# Mutating a minibinder against a Paramecium Sm domain

The target is an Sm domain-containing protein from Paramecium.

Target sequence: MNQLPKESIIKLQSHINKEVVIQFQGGRQVKGTLLSFDNQLNLVLDEVRELPSQRILGLVICRGALINSFAIDGMVEIENPYM

Starting binder sequence: PPGLRLVRVDLENGFAGFEVDADLTPDEAVQAILDLLRELPGSGITLVTFVLMGLSPDKADRKEMKDIALQLMRELAKDPVYDGYIVILQFESN

Predicted starting complex, target first:
Amino acid sequence: MNQLPKESIIKLQSHINKEVVIQFQGGRQVKGTLLSFDNQLNLVLDEVRELPSQRILGLVICRGALINSFAIDGMVEIENPYM
Amino acid sequence: PPGLRLVRVDLENGFAGFEVDADLTPDEAVQAILDLLRELPGSGITLVTFVLMGLSPDKADRKEMKDIALQLMRELAKDPVYDGYIVILQFESN
Repeated sequence: MNQLPKESIIKLQSHINKEVVIQFQGGRQVKGTLLSFDNQLNLVLDEVRELPSQRILGLVICRGALINSFAIDGMVEIENPYM
Repeated sequence: PPGLRLVRVDLENGFAGFEVDADLTPDEAVQAILDLLRELPGSGITLVTFVLMGLSPDKADRKEMKDIALQLMRELAKDPVYDGYIVILQFESN
């Protein structure tokens, strides 16, 4: 159980049902409501929109291995520790 | 896989879109999606959209979609073959 730092888990738990911004490898960026996550940083996001286009995507399930960084509270960026 | 119909492909952007037959149960939809993702390695596809036919954005159907998504997240975590995909679920009317 050493794949995700405790600080990142605590931050994600405090943002369940709150808006997060995810940057994927390859440059895609999305904004959505965090519904759930696991110890490997796999996420389920709701009401997701692609940025900057604001294109509606819907409900997104993404693998932690694809996440480059995520931002909570709009200004705080947390890099994926598994990269 | 039975119950999935390919409706869009954009290989330049690594995208594929499927419709999920309205007659599938949630468990059947999850299994069909997992089976499809296992066939995609080497294709260049990284973003895959599944439109759940027969579902709309009302509260009952939204709960069903969320339940499917949570089940998918658990299954995707079991095998690294699934690591390469962003999976999107959409309503038919989106």

Every structure and every effect on binding described here comes from computation rather than measurement.

## Trial 1: R8W, Y85M, V87Y

The model suggests that R8W, Y85M and V87Y leave affinity far lower than before. In the starting binder, Val87 on strand 4 pairs backbone to backbone with target Ile61, loop residue Tyr85 grazes the target, and Arg8 on strand 1 sits near the like-charged target Arg55. The mutant cannot be placed reliably, so contacts cannot identify the cause. The starting design remains the current lead.

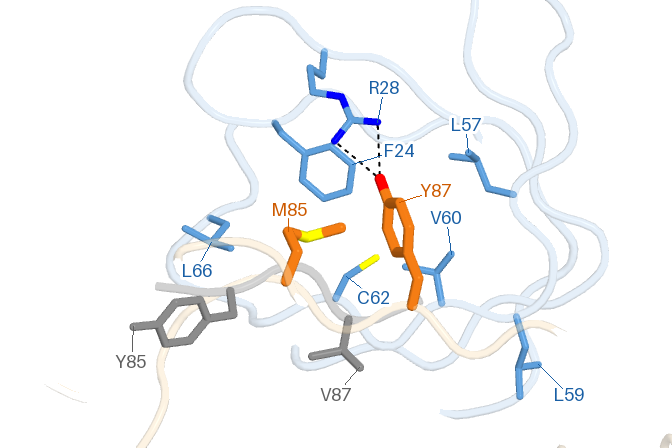
V87Y and Y85M near target Phe24, Val60 and Leu66, with old side chains gray, new ones orange and target residues blue. Only one of the repeated predictions is pictured each time, with dashes for its possible hydrogen bonds; the text follows the consensus of the predictions, so the two can differ.

## Trial 2: R62Y, Q90S

With the current lead as the baseline, R62Y plus Q90S lowers predicted affinity. On binder helix 2, Tyr62 gains packing and a hydrogen bond with target Asp46, where arginine makes no lasting contact. However, the shorter Ser90 on strand 4 loses glutamine's hydrogen bond to the backbone of target Leu57, and binder Lys66 comes off target Leu59. These losses may outweigh the gain.

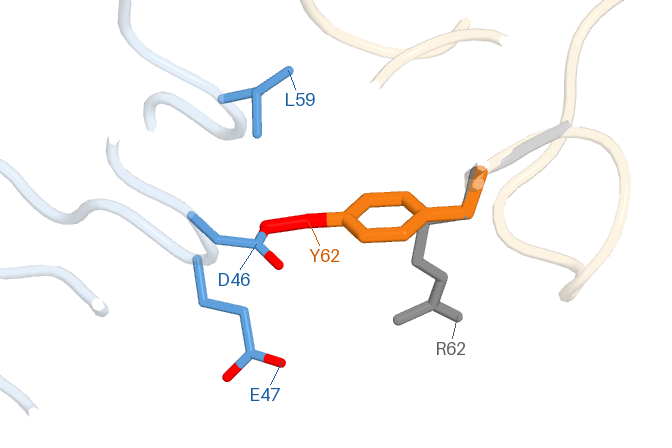
R62Y beside target Asp46, Glu47 and Leu59.

## Trial 3: A69V, I86L

With A69V and I86L present, the binder's hold is expected to loosen sharply. In the current lead, Ala69 on helix 2 rests against target Leu59 and Ile61, while Ile86 on strand 4 meets target Phe24. Both mutations keep the side chain hydrophobic, yet no dependable binding arrangement emerges. Shape may matter at one or both sites.

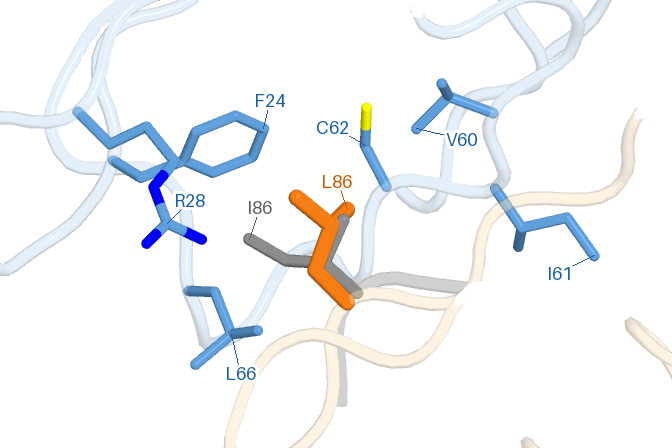
I86L among target Phe24, Arg28, Val60 and Leu66.

## Trial 4: K66R, D83N

For K66R with D83N, the prediction is a probable impairment. On binder helix 2, Arg66 keeps lysine's salt bridge to target Asp46 and contact with target Leu35, but loses target Leu59. In a binder loop, neutral Asn83 only hydrogen-bonds to target Arg63, where aspartate forms a salt bridge. Binder Leu70 also leaves target Val44, so lost charge pairing and lost packing are both plausible causes.

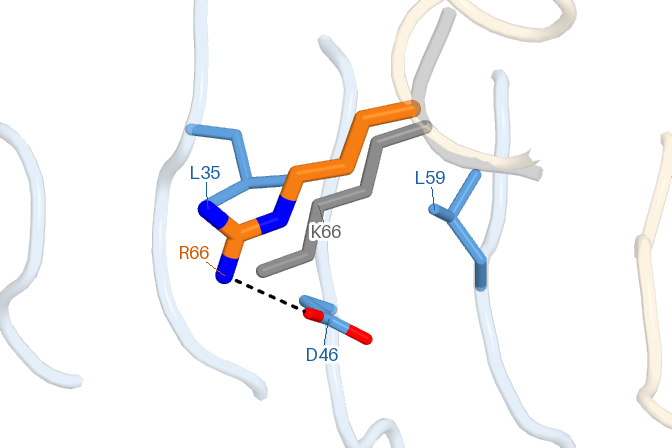
K66R with target Leu35, Asp46 and Leu59.

## Trial 5: L47F, L72F, Y85E

Modelling suggests that L47F, L72F and Y85E leave affinity much lower. In the current lead, Leu47 on strand 3 lies against target Arg28, while Leu72 on helix 2 and Tyr85 only brush the target. The variant has no trustworthy placement, leaving no new contacts to explain the drop.

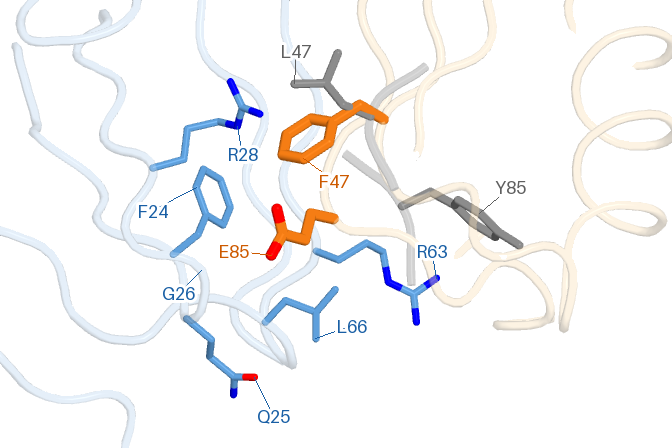
Y85E and L47F near target Phe24, Arg28 and Arg63.

## Trial 6: L47Q, M73F, Y85W

Relative to the current lead, L47Q, M73F and Y85W greatly reduce computed affinity. Binder Met73 reaches from helix 2 into a patch formed by target Phe37, Asn42, Leu43, Val44 and Ile61. A rigid ring might fit there less well than flexible methionine. That is only a guess, since the new complex is uncertain and binder Leu47 and Tyr85 change too.

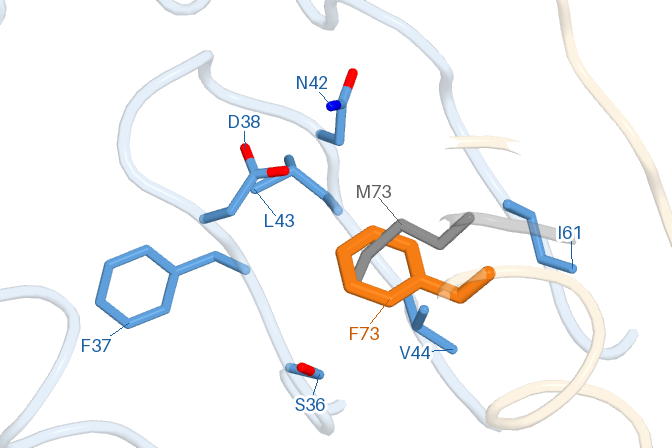
M73F among target Phe37, Asn42, Leu43, Val44 and Ile61.

## Trial 7: G17E, L70F, I88V

Provided G17E, L70F and I88V are present, the binder's hold is predicted to tighten. On binder helix 2, Leu70 contacts only target Val44, whereas the broader Phe70 also covers target Leu35 and Ser36. Binder Val88 keeps isoleucine's contact with target Leu57, and position 17 on strand 2 stays out of the interface.

Elsewhere, binder Thr46 gains a hydrogen bond to target Arg28, binder Leu76 shifts its packing from target Arg63 to Ile61, and binder Lys66 loses target Leu59. The ring's wider coverage is the likeliest explanation, though it is not tested alone. This variant becomes the current lead, with all three mutations carried forward.

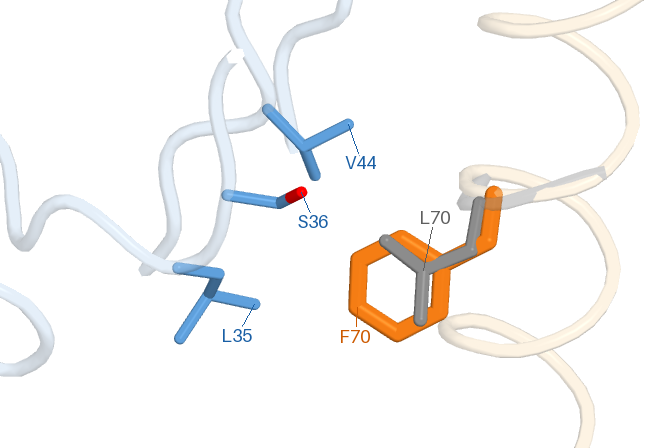
L70F beside target Leu35, Ser36 and Val44.

## Trial 8: L47Y, L72V

L47Y with L72V: a probable impairment, by the model's estimate. Binder Tyr47 lies against target Arg28 as leucine does, but binder Asn13 and Thr46 lose their hydrogen bonds to that arginine. The shorter Val72 gives up a marginal contact with target Ile61. The bulkier ring may disturb the polar contacts around target Arg28, at a cost that new packing between binder Ile86 and target Leu66 does not repay.

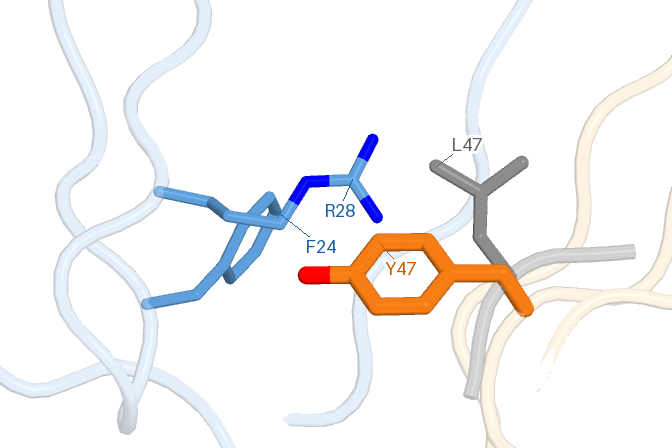
L47Y next to target Phe24 and Arg28.

## Trial 9: L47E, G84N

The model suggests that L47E and G84N leave affinity about where it was. Binder Glu47 replaces leucine's packing with salt bridges to target Arg28 and Arg55, while binder Asn13 and Thr46 lose their hydrogen bonds to target Arg28. Binder loop residue 84 only skims target Leu66 either way. The gains and losses plausibly cancel, and neither mutation is kept.

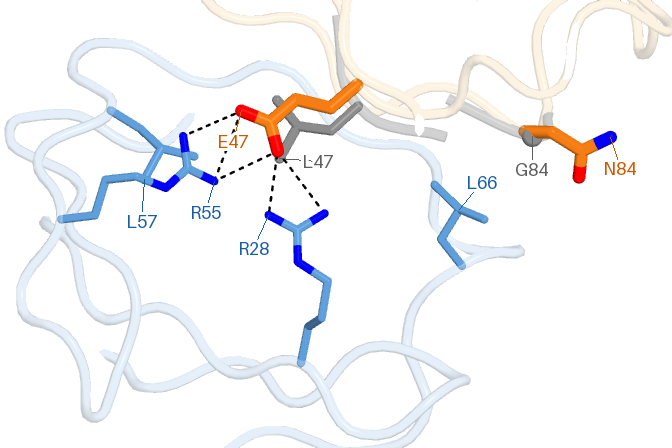
L47E and G84N with target Arg28, Arg55 and Leu66.

## Trial 10: A69Q, Y82L

Against the current lead, A69Q plus Y82L lowers modelled affinity. Binder Gln69 retains alanine's contacts with target Leu59 and Ile61 and adds target Val44. However, its helix neighbours Lys66 and Phe70 lose target Leu35, and Phe70 also loses target Ser36. Binder loop residue 82 remains at the fringe of target Arg63. One reading is that the larger side chain at 69 keeps the helix from seating closely.

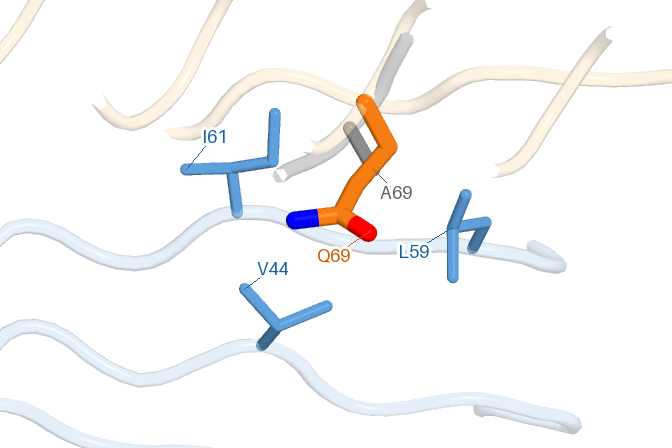
A69Q among target Val44, Leu59 and Ile61.

## Trial 11: N13Q, G14D

With N13Q and G14D in place, the binder's grip is expected to stay about the same. Binder loop residue 13 keeps its hydrogen bond with target Arg28, a backbone-mediated contact that may tolerate the swap. Asp14 on strand 2 adds a similar bond where glycine makes only glancing contact, while binder Leu76 slips off target Ile61. The current lead is unchanged.

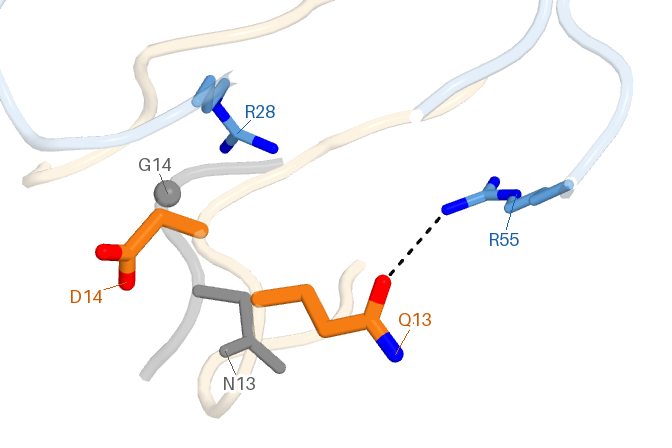
N13Q and G14D near target Arg28 and Arg55.

## Trial 12: L47G, L72R, Y85E

For L47G, L72R and Y85E, the computed verdict is a probable large impairment. Binder Glu85 engages far more than tyrosine does, contacting target Phe24 and Leu66, forming a salt bridge with target Arg28, and hydrogen-bonding to the target backbone at Gly26 and Arg63.

Meanwhile, binder Gly47 nearly loses target Arg28, and binder Arg72 finds no stable partner. On helix 2, Met65 and Ala69 leave target Leu59, and Lys66 leaves target Leu35. The loop's gains apparently cannot make up for packing lost elsewhere.

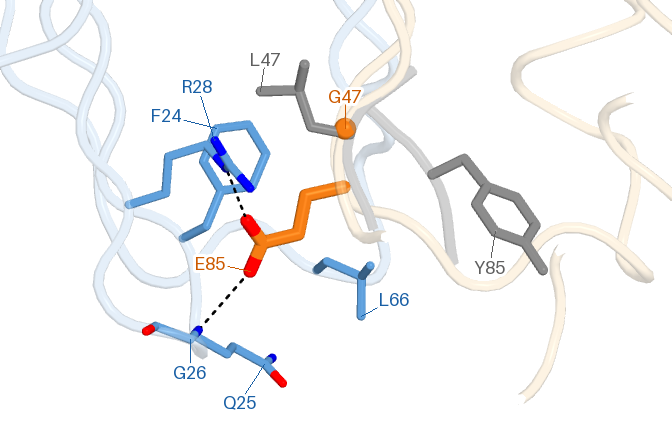
Y85E and L47G with target Phe24, Gly26, Arg28 and Leu66.

## Trial 13: L47S, L76Y

The model indicates that L47S and L76Y leave affinity far below the current lead's. On binder helix 2, Tyr76 preserves leucine's contacts with target Ile61 and Arg63 and adds packing against the latter. But the small binder Ser47 hardly reaches target Arg28, and binder Met73 loses target Ile61. Too little bulk at 47, crowding from the ring at 76, or both could be responsible.

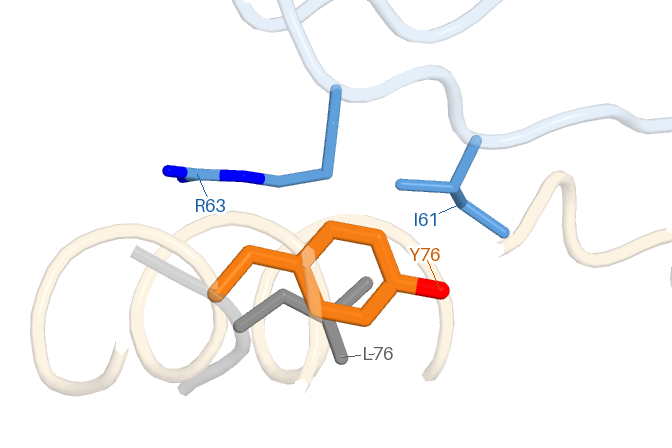
L76Y beside target Ile61 and Arg63.

## Trial 14: D83L, V87Y

Taking the current lead as the baseline, D83L plus V87Y reduces predicted affinity. Binder Tyr87 maintains valine's backbone pairing and packing with target Ile61. Binder Leu83 leans on target Arg63, but loses aspartate's salt bridge to it and the contact with target Ala65. The missing charge is a reasonable suspect, consistent with the D83N variant.

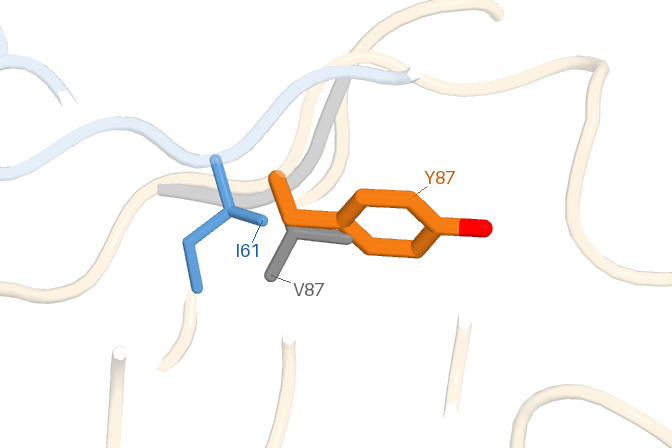
V87Y next to target Ile61.

## Trial 15: F15E, E92P

Once F15E and E92P are present, the binder's hold is predicted to tighten. On binder strand 2, Phe15 has no persistent target contact, whereas Glu15 forms salt bridges with target Arg28 and Arg55. Unlike in the L47E variant, binder Asn13, Thr46 and Leu47 all keep their contacts with target Arg28.

The added attraction probably outweighs the nearby like charge of target Glu50 and binder Leu76's loss of target Ile61. Binder loop residue 92 stays off the target, though an indirect effect of proline is possible. Both mutations join the current lead.

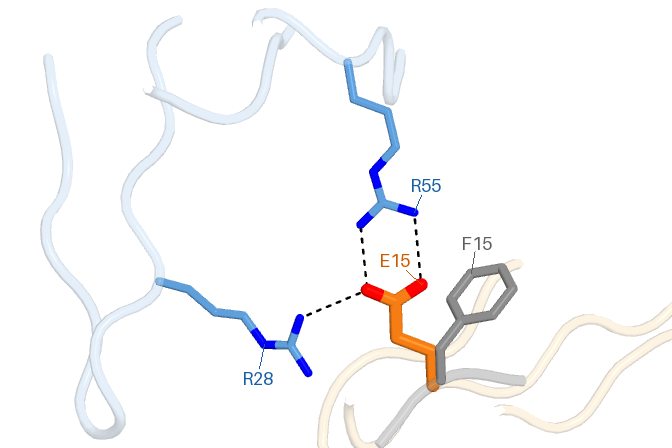
F15E with target Arg28 and Arg55.

## Trial 16: L47F, F70P, L89A

L47F, F70P and L89A together: a probable severe impairment in the model. Binder Pro70 loses all of phenylalanine's contacts with target Leu35, Ser36 and Val44, and proline may also distort helix 2. On strand 4, Ala89 keeps its backbone pairing with target Leu59 but no longer reaches target Ile61. Binder Phe47 adds target Leu57, while binder Thr46 loses its bond to target Arg28. Reduced hydrophobic packing likely dominates.

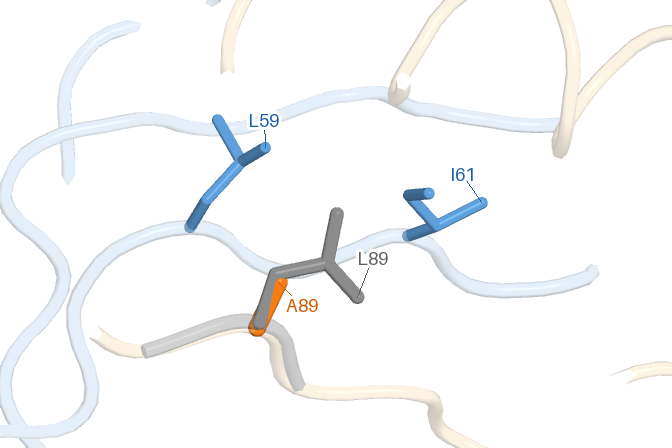
L89A beside target Leu59 and Ile61.

## Trial 17: L76M, G84N, Q90R

Modelling suggests that L76M, G84N and Q90R leave affinity roughly unchanged. Binder Met76 adds packing against target Arg63, and binder Asn84, like glycine, only grazes target Leu66. Binder Arg90 retains glutamine's hydrogen bond to the backbone of target Leu57, rests against that residue and also bonds to the backbone of target Ile56. The contacts do not explain why these additions bring no benefit, and the current lead stands.

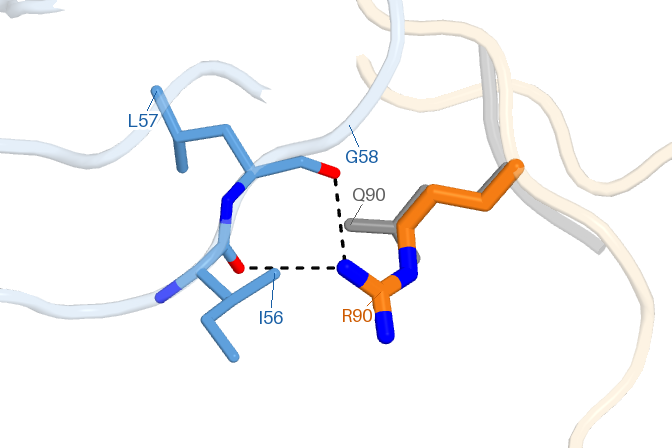
Q90R near target Ile56, Leu57 and Gly58.

## Trial 18: D83R, V87A, V88A

Compared with the current lead, D83R, V87A and V88A lower expected affinity. Reversing the charge at binder position 83 removes the salt bridge to target Arg63 and the contact with target Ala65. On strand 4, Ala87 keeps its backbone bond with target Ile61 but loses the packing, while Ala88 still touches target Leu57. Either the charge reversal or the trimmed strand could account for the decline.

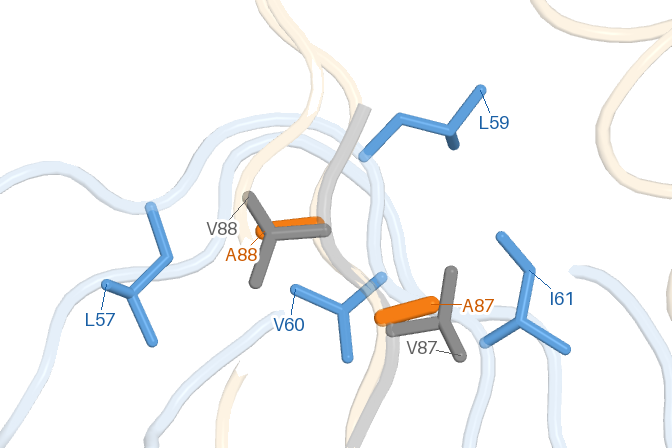
V87A and V88A along target Leu57, Leu59, Val60 and Ile61.

## The final design and what the target wants

The best design overall comes from trial 15. It carries F15E, G17E, L70F, I88V and E92P, has a confidently modelled interface, and is predicted to bind far better than the start.

Final binder sequence: PPGLRLVRVDLENGEAEFEVDADLTPDEAVQAILDLLRELPGSGITLVTFVLMGLSPDKADRKEMKDIAFQLMRELAKDPVYDGYIVVLQFPSN

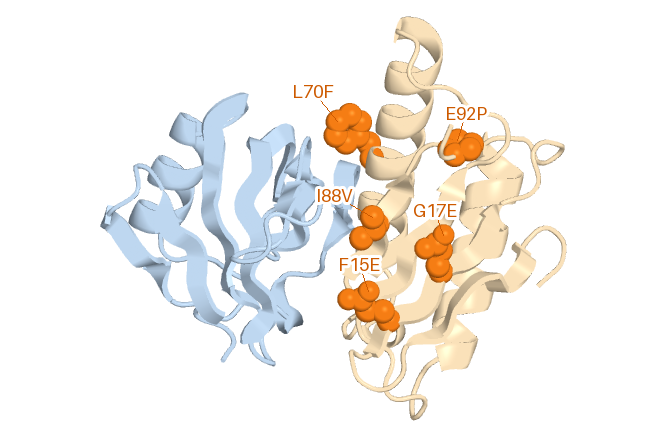
The whole final complex, with the target pale blue, the binder pale orange and side chains that differ from the start as orange spheres.

The predictions favor a binder that lays a strand alongside the target's own and covers the adjacent hydrophobic surface with a helix. On strand 4, Val87 and Leu89 pair with the backbone of target Ile61 and Leu59, and their hydrophobic side chains pack there too. Binder Ile86 and Val88 cover target Phe24 and Leu57, and position 90 appears to suit a long hydrogen-bond donor such as glutamine or arginine.

On helix 2, the favored set is a small Ala69 against target Leu59 and Ile61, an aromatic Phe70 over target Leu35, Ser36 and Val44, and a flexible Met73 against target Asn42, Leu43 and Val44.

Around this core, the predictions favor complementary charges: binder Lys66 for target Asp46, binder Asp83 for target Arg63, and binder Glu15 for target Arg28 and Arg55. Binder Asn13, Thr46 and Leu47 complete the contacts around target Arg28.

Because every trial combines mutations, advice on single positions is inferred. The predictions argue against enlarging binder Ala69, putting proline in helix 2, removing the negative charge at 83, trimming 87 or 89 to alanine, or placing a tiny or aromatic residue at 47. Every variant that replaces binder Tyr85 also fares far worse, although its light contacts do not explain why. New contacts seem most useful when they leave the core packing and nearby hydrogen bonds largely intact.